Substitutions in a nanobody modelled against a Pediococcus acetyl-CoA carboxytransferase

The starting design was a 121-residue nanobody, modelled on a largely helical site of acetyl-CoA carboxytransferase from Pediococcus. All the structures, and every gain, loss or tie described here, were computed rather than measured.

Target sequence: MGMVIILKNDLATKIKLVRSSDRVTAQRLIKSMFNDVIELHGDHINGDDHALFSGIGRLGKIPVTLFAVDRGQTVTERQDKNGGAVRASGYRKAIHGLKLAERFNRPVISFLNMPGADASVDSENEGQSKMIADMIAAMGAATVPNLVIIVGEGHSGGALAFANANRIIMLENALFSVAAPEAMAAILRNNDLKEVVPMTASKLLDIKLVDQVINEDQNLVKNLRVAIVEWLDDFSSVSEAKLVDQRYQKFIDVLNFWNEM

Starting nanobody: QVQLQESGGGVVGPGGSLRLACAFSGRTSGLVLMAWFRQTPGEERDFVAAIHWKGGPTSYGDFVEGRFTITRDNAKNTVNLQMNFLKPEDTADYYCAAYAISASGQLELYWGQGTQVTVSS

The predicted pose of the binder on its target:
């Protein structure tokens, strides 16, 4: 539901759409497409970052590892989820979940709606930049196929860590960039920058930084599920070395593009 | 702040070899990967090779055709590019680059000043 069709090409309007309480959530998409979903809380002494869901589920009969970031739809949810801004402990939880996915040979699917990684002083003191870099490395070296789906938005190196994947899918009105939240705010205030900085699904598809865009119509869940099955089929017989190579080459292309903007 | 300095460029005949080095200093927190690029006058920079900061996976541009090898030397804090079987078309300025994530999650790119490789016929 909502105003998806009206808002296709207006960046400021897409931002409002993907941040609204009416935005489709990763949680709802996961519930709609996967069975037997179980959240795996970090078994940790230093707390559990609720910004990052880590769990397992089944697509048909295929077991998968699932990561999800949602911003929260109520005040209480947003506080609990830190507005989708993942902390160092959240990336540590994701790295652990990825290692389990490799051990049990589960493909990895990430669903994102996040402003970027948490930029607070506390996160810096907990080694945030190192944890983001370690997650980028772990996703790139993963011995199982991985996929990222940008549901609402994905920004900063925090989102880039999940985008180090064999395939990148965006919902039609989603946004993807490496800009940190403060840089995003500056871009949104500057009409010249809005016109030249590609972050919309259609622009990123045109320049081949994103592999597929899913329309946000009544068939969204069905079409997204088909795209996920196609991704599994495309990579199910690919060797570990080739998975790593394909991902690494793709990631370098993404990095070079955004650094030249 | 990351500082990069290339060395090892020079003039060599076709079929020859050169070893480029990129020395890095400053903060290494958040480094993701190191890369080599090359550029001929009037052209865009071409990707040559990349290696993950912690070692492991490497990647090469198609034109490398198995002739170049990127390695990381932890003891010397360098990233090296061994170039074998050089061709005149390998003549270019070679640049080292480093990709890093800041504490705020921002992607940062650092460049060296370049080193000239000339393969003369």
């Amino acid at each position: 539901m909502g105003m998806v069709i009206i808002l296709k090409n207006d960046l400021a309007t897409k931002i409002k759409l993907v941040r609204s309480s009416d935005r489709v959530t990763a949680q709802r998409l996961i519930k709609s497409m996967f069975n037997d979903v179980i959240e795996l809380h970090g078994d940790h002494i230093n707390g559990d970052d609720h910004a990052l869901f880590s769990g397992i589920g089944r697509l048909g009969k295929i077991p998968v590892t699932l990561f999800a970031v949602d911003r929260g739809q109520t005040v209480t949810e947003r506080q609990d989820k830190n507005g989708g801004a993942v902390r160092a402990s959240g990336y540590r939880k994701a790295i652990h979940g990825l290692k389990l996915a490799e051990r049990f040979n589960r493909p990895v699917i990430s669903f994102l709606n996040m402003p970027g990684a948490d930029a607070s002083v506390d996160s810096e003191n907990e080694g945030q930049s190192k944890m983001i870099a370690d997650m980028i490395a772990a996703m790139g070296a993963a011995t199982v196929p991985n996929l990222v789906i940008i549901v609402g938005e994905g920004h900063s190196g925090g989102a880039l860590a999940f985008a180090n994947a064999n395939r990148i899918i965006m919902l039609e009105n989603a946004l993807f960039s490496v800009a940190a939240p403060e840089a995003m705010a500056a871009i949104l205030r500057n009409n010249d920058l809005k016109e030249v900085v590609p972050m919309t699904a259609s622009k990123l598809l045109d320049i081949k930084l994103v592999d597929q865009v899913i329309n946000e119509d009544q068939n969204l869940v069905k079409n997204l599920r088909v795209a996920i099955v196609e991704w599994l089929d495309d990579f199910s017989s690919v060797s570990e070395a080739k998975l790593v190579d394909q991902r690494y080459q793709k990631f370098i292309d993404v990095l070079n593009f955004w650094n030249e903007m | 702040q990351v500082q990069l300095q290339e060395s090892g460029g020079g003039v060599v005949g076709p079929g020859g070899s050169l070893r480029l080095a990129c020395a890095f200093s400053g903060r290494t927190s958040g480094l993701v990967l190191m890369a080599w690029f090359r550029q001929t006058p009037g052209e865009e920079r071409d990707f040559v090779a990349a290696i993950h900061w912690k070692g492991g996976p490497t990647s090469y541009g198609d034109f490398v055709e198995g002739r170049f090898t990127i390695t990381r030397d932890n003891a010397k804090n360098t990233v090296n590019l061994q170039m074998n079987f050089l061709k005149p078309e390998d003549t270019a300025d070679y640049y080292c680059a480093a990709y890093a994530i800041s504490a705020s999650g921002q992607l940062e790119l650092y460049w060296g000043q370049g080193t000239q490789v000339t393969v003369s016929s």

Numbering runs sequentially along each chain, not by an antibody scheme. Residues mentioned with numbers up to 109 are the nanobody's, and all higher numbers are the target's.

The nanobody's CDR2 lay against the target helix carrying Tyr248 and Ile252, joined there by framework residues Phe37 and Phe47. In CDR1, Val32 rested on Ala133 and Ile136 of another target helix. CDR3 touched both helices and reached the target loops around Gly157 and Ala180. This was the first working design, and each round was built on and compared with the working design of the moment.

Round 1. Y99M, A103S and G105F were made in CDR3. Tyr99 had leaned on target Leu255 and hydrogen-bonded to Asn256, Ala103 had met Glu124, and Gly105 had formed a backbone hydrogen bond with Gly157. With these substitutions, predicted binding held steady, and the working design was unchanged. Met99 lay against Phe251 and Leu255 without the Asn256 bond, and Ser103 only grazed the target. Phe105 kept the backbone bond and spread over Ala117 to Ala119, Gln128, Ser129 and Ile132. There was evidently room for a ring here, and its gains may have offset the other losses.

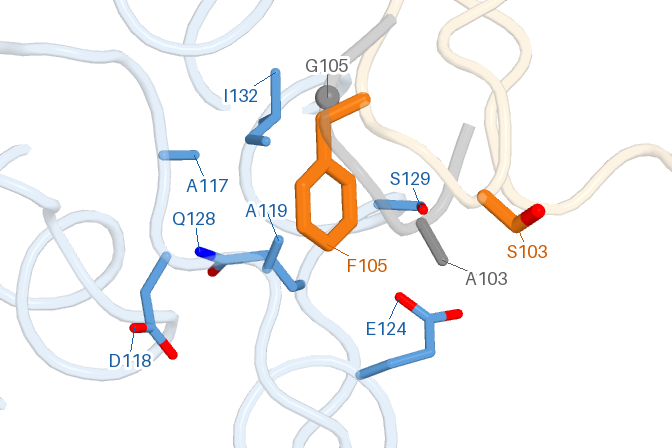
G105F and A103S near target Ala117, Glu124 and Ile132, with old side chains in gray, new ones in orange and target residues in blue. Throughout, dashed lines are the polar contacts of just the one model drawn; a bond that most other predictions lack is treated as absent in the text.

Round 2. L31I in CDR1 came with I101D and Q106H in CDR3. Leu31 had brushed target Ala133, Ile101 had nestled against Ile132 and Ile136, and Gln106 had hydrogen-bonded to the backbone of Ala180. Set against the working design, the variant's predicted binding was far inferior, and it was dropped. The model could not place it reliably, so its contacts were unknown. Asp101 was a plausible culprit, since burying a carboxylate against isoleucines is costly, but it was not tested alone.

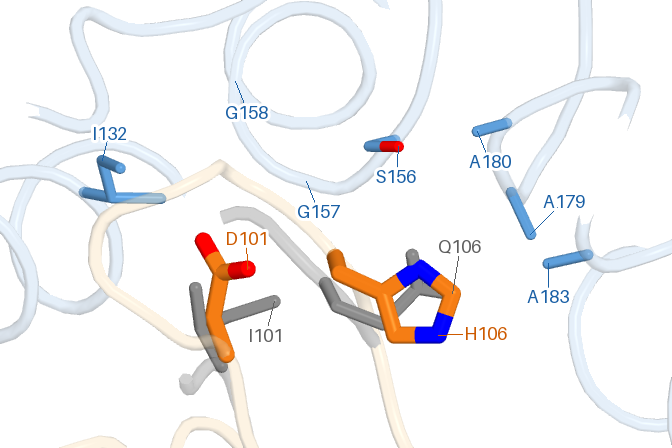
I101D and Q106H, shown with target Ile132, Gly157 and Ala180.

Round 3. L107Y and L109T altered the far end of CDR3. Leu107 had sat among target Leu160, Val178 and Leu255, and Leu109 against Asn259. The variant's affinity probably sank far below that of the working design, which was retained. No dependable pose emerged. Tyrosine may have been too bulky and polar for an aliphatic pocket, while the shorter threonine may have covered less of Asn259.

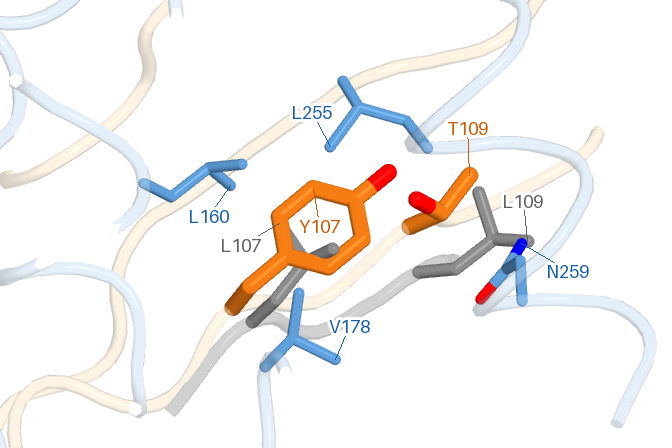
L107Y and L109T beside target Leu160, Val178, Leu255 and Asn259.

Round 4. T58I and S59K changed neighbours in CDR2. Thr58 had skimmed target Tyr248, while Ser59 had rested on that ring and hydrogen-bonded to Gln249. The pair likely made the nanobody a looser binder and was not kept. Ile58 remained marginal, and Lys59 still met Tyr248 but lacked the hydrogen bond. Framework Phe37 also lost contact with Asn256. A short hydroxyl side chain may have suited position 59 better than a long, flexible one.

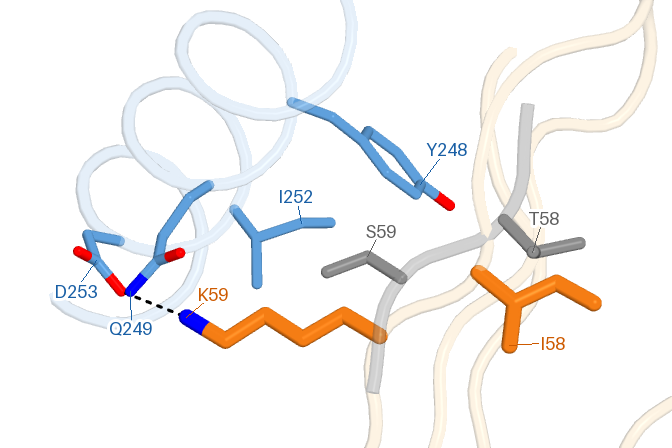
S59K and T58I near target Tyr248, Gln249 and Ile252.

Round 5. S104A was paired with L107Y. Ser104 had only fleeting contact with target Ala119 and Ala180, whereas Leu107 had occupied the pocket at Leu160, Val178 and Leu255. Due to these substitutions, the modelled interaction was severely undermined, and the working design stood. The pose was again uncertain. Tyr107 had now accompanied a large drop with two different partners, which suggested that the pocket did not accept it.

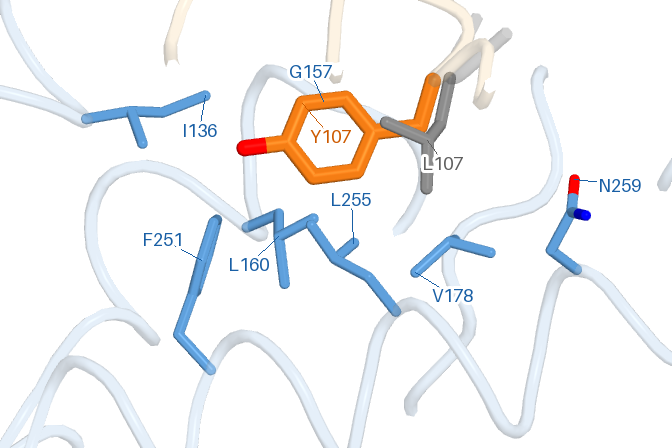
L107Y among target Leu160, Val178, Phe251 and Leu255.

Round 6. S59L and S104L replaced the serine bonded to target Gln249 and the one lying loosely by Ala119 and Ala180. With both leucines, predicted binding weakened, and neither was carried forward. Leu59 touched Tyr248, Gln249 and Ile252 but could not hydrogen-bond through its side chain. Leu104 hardly reached Ala119, and nearby Gln106 lost its bond to Ala180. As in round 4, losing the hydroxyl at 59 may have mattered, and extra nonpolar contact did not rescue the variant.

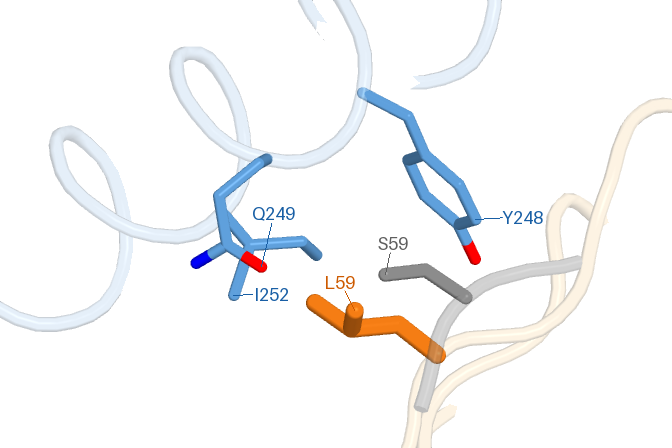
S59L with target Tyr248, Gln249 and Ile252.

Round 7. G30Y in CDR1 was combined with H52I in CDR2. Gly30 had lain lightly against target Ser129 and Ala133. His52 had touched Ala137 and made a backbone hydrogen bond to Tyr248. Compared with the working design, this variant was computed to bind far less well and was set aside. It had no trustworthy pose. Tyrosine may have crowded the helix or distorted a loop that needed glycine, or branched isoleucine may have fitted poorly where a flat ring had been.

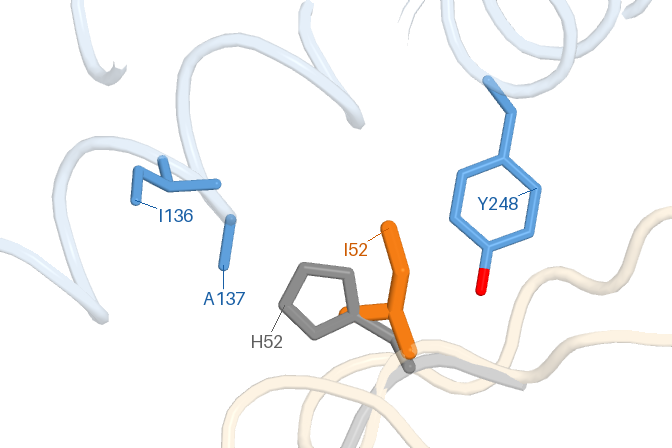
H52I laid onto the earlier design's pose, near target Ile136, Ala137 and Tyr248.

Round 8. G30R and A103L enlarged two small residues, the glycine near target Ser129 and Ala133 and the alanine against Glu124. Affinity probably fell far below that of the working design, and the variant was discarded. Its position on the target was unresolved. Arginine could have added crowding and repulsion near target Lys130, although Leu103 might equally have been responsible.

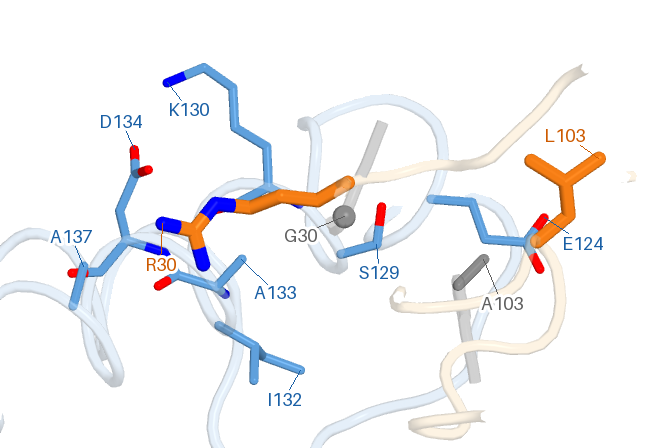
G30R and A103L laid onto the earlier design's pose, with target Glu124, Ser129, Lys130 and Ala133.

Round 9. L31H and T58I changed residues that had only glancing contact with target Ala133 and Tyr248, respectively. They likely made the nanobody a looser binder, so the working design remained. The model gave no reliable pose, and the sparse original contacts did not explain the decline.

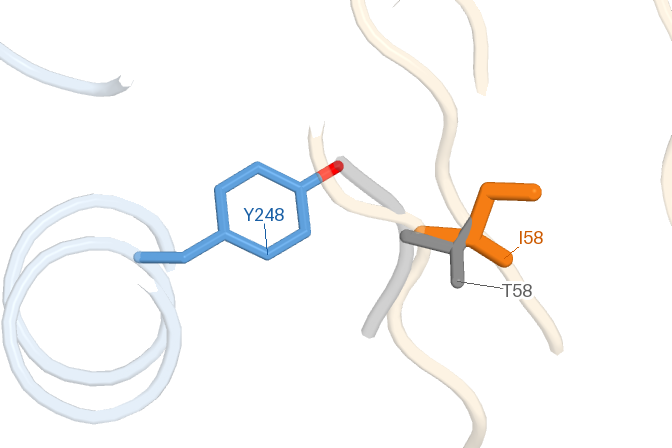
T58I next to target Tyr248.

Round 10. S29D in CDR1 accompanied H52F in CDR2. Ser29 had just reached target Ser129, and His52 had lain on Ala137 with its backbone bonded to Tyr248. Due to this pair, the predicted interaction was greatly reinforced, and the variant became the working design. Phe52 settled against Tyr248, Phe251 and Ile252, while Asp29 only brushed Ser129, Lys130 and Ala133. The hydrogen bonds from Pro57 to Tyr248 and from Gln106 to Ala180 were lost. A nonpolar ring in an aromatic, hydrophobic patch seemed the likelier source of the gain, though Asp29 near Lys130 could have contributed.

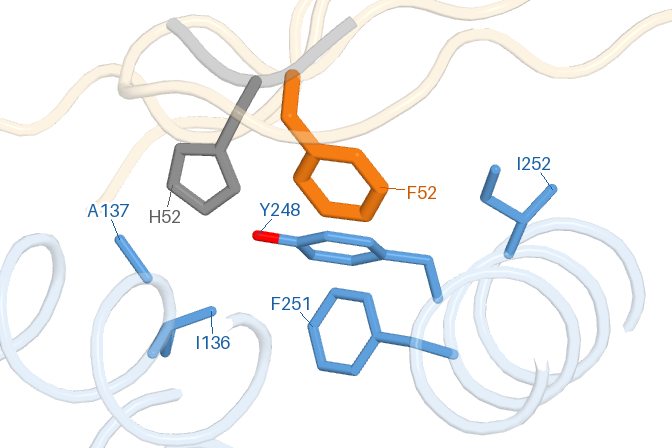
H52F among target Ala137, Tyr248, Phe251 and Ile252.

Round 11. R27K, D29E and K54L came next. Arg27 had formed a salt bridge with target Glu124 and a hydrogen bond with Ser129, and Asp29 had been peripheral. Lys54 had touched Ala133 and Ala137 and formed a salt bridge with Asp134, but sat close to the like charge of Lys130. With these substitutions, predicted binding improved, and all three entered the working design. Lys27 had no lasting contact, Glu29 lay near the similarly charged Glu124, and Leu54 rested on Asp134. Phe52 traded Phe251 for Ala137 and Gly140 and made the backbone bond to Tyr248. Relief of the lysine repulsion and the reseated ring may have outweighed the lost salt bridges, which often contribute little when exposed to water.

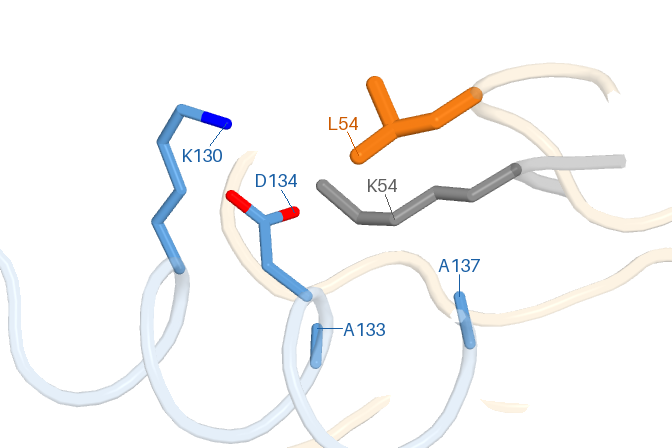
K54L beside target Lys130, Ala133, Asp134 and Ala137.

Round 12. Y99R and S102Q returned to CDR3. Tyr99 had covered target Leu255 and bonded to Asn256, while Ser102 had scarcely met Ser129. Against the working design, the variant's computed binding was inferior, and it was not adopted. The pose shifted. Arg99 hydrogen-bonded to Asn259 and the Leu255 backbone, Gln102 made a backbone bond to Ser129, and Phe52 left Ala137 and Gly140. The new polar bonds apparently did not repay the lost packing on Leu255, which methionine had preserved in round 1.

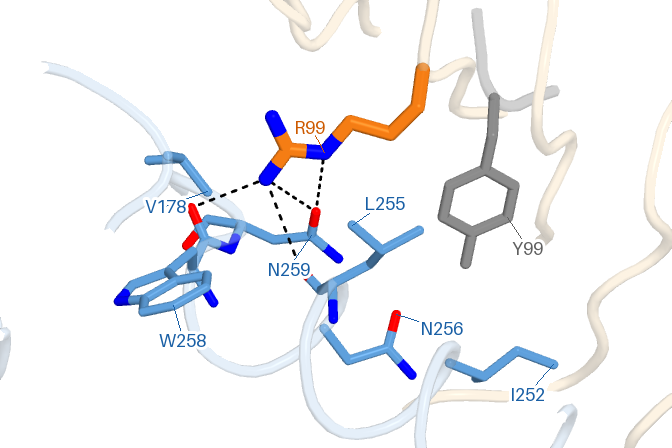
Y99R near target Leu255, Asn256 and Asn259.

Round 13. G30T and L31R altered CDR1, where Gly30 had skirted target Ser129, Lys130 and Ala133, and Leu31 had grazed Ala133. The variant's affinity probably dropped far below that of the working design, which was kept. Thr30 pressed on Ser129 and Arg31 stayed marginal, while Phe52 lost Gly140 and Leu54 lost Asp134. These modest changes did not account well for so large a fall. Every variant at 30 or 31 had done worse, perhaps because these residues shaped the loop, but each had carried other substitutions.

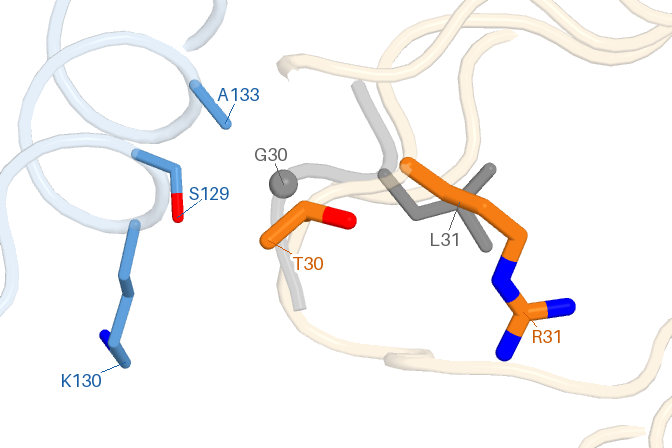
G30T and L31R with target Ser129, Lys130 and Ala133.

Round 14. E29N and A100Y were made together. Glu29 had been close to the negative charge of target Glu124, and Ala100 had no steady contact. The pair likely made the nanobody a tighter binder and joined the working design. Asn29 lightly touched Ser129 and Lys130, and Tyr100 stayed clear of the target. Removing the charge repulsion was the simplest explanation, although Tyr100 might have helped by supporting CDR3.

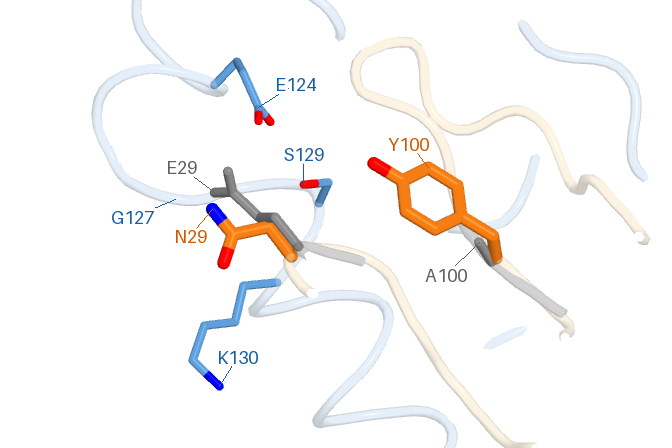
E29N and A100Y, shown with target Glu124, Ser129 and Lys130.

Round 15. S102W and G105D changed CDR3. Ser102 had brushed target Ser129, and Gly105 had offered only its backbone bond to Gly157. Due to these substitutions, the modelled interaction was reinforced, and both were kept. Trp102 remained marginal. Asp105 retained the Gly157 bond and added hydrogen bonds to Ser156 and the backbones of Ala117 and Gly158. Asn29 also gained a backbone bond with Lys130. Loop backbone amides are good partners for a carboxylate, so Asp105 probably supplied much of the gain, though it was not isolated.

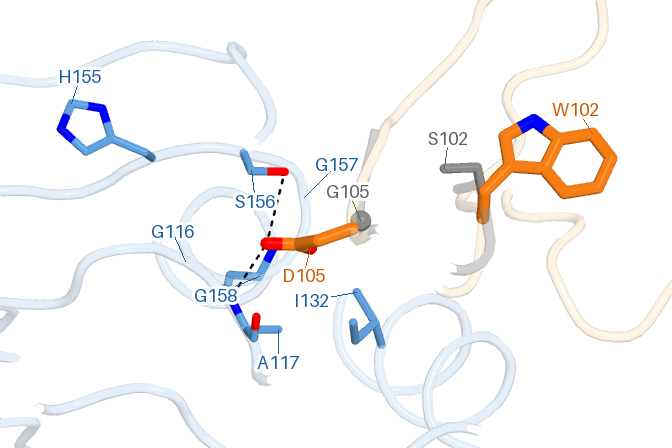
G105D and S102W with target Ala117, Ser156, Gly157 and Gly158.

The round 15 variant was the best overall, and was predicted to bind far better than the start, with a confidently modelled interface. It carried R27K, S29N, H52F, K54L, A100Y, S102W and G105D.

Final nanobody: QVQLQESGGGVVGPGGSLRLACAFSGKTNGLVLMAWFRQTPGEERDFVAAIFWLGGPTSYGDFVEGRFTITRDNAKNTVNLQMNFLKPEDTADYYCAAYYIWASDQLELYWGQGTQVTVSS

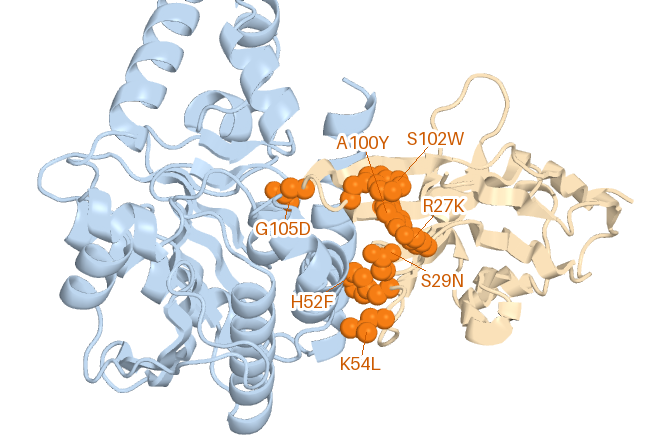
The whole final complex, with the target in pale blue, the nanobody in pale orange and the side chains that differ from the start as orange spheres.

For this target, the predictions favored a hydrophobic centre with well-placed polar groups around it. The centre used a nonpolar ring at nanobody position 52 between target Ala137 and Tyr248, aliphatic residues at 101 and 107 against Ile132 and Val178, and a side chain at 99 able to cover Leu255. Val32, Phe37 and Phe47 also contributed contacts but were never varied. Around the centre, the predictions favored aspartate at 105 for the loop backbones, serine at 59 for hydrogen bonding (to Asp245 in the final model), and uncharged residues at 29 and 54. They argued against tyrosine at 107, charge at 99 or 101, replacing Gly30 or Leu31, and placing like charges beside target Glu124 or Lys130. Because substitutions always came in groups, each of these preferences remained an inference.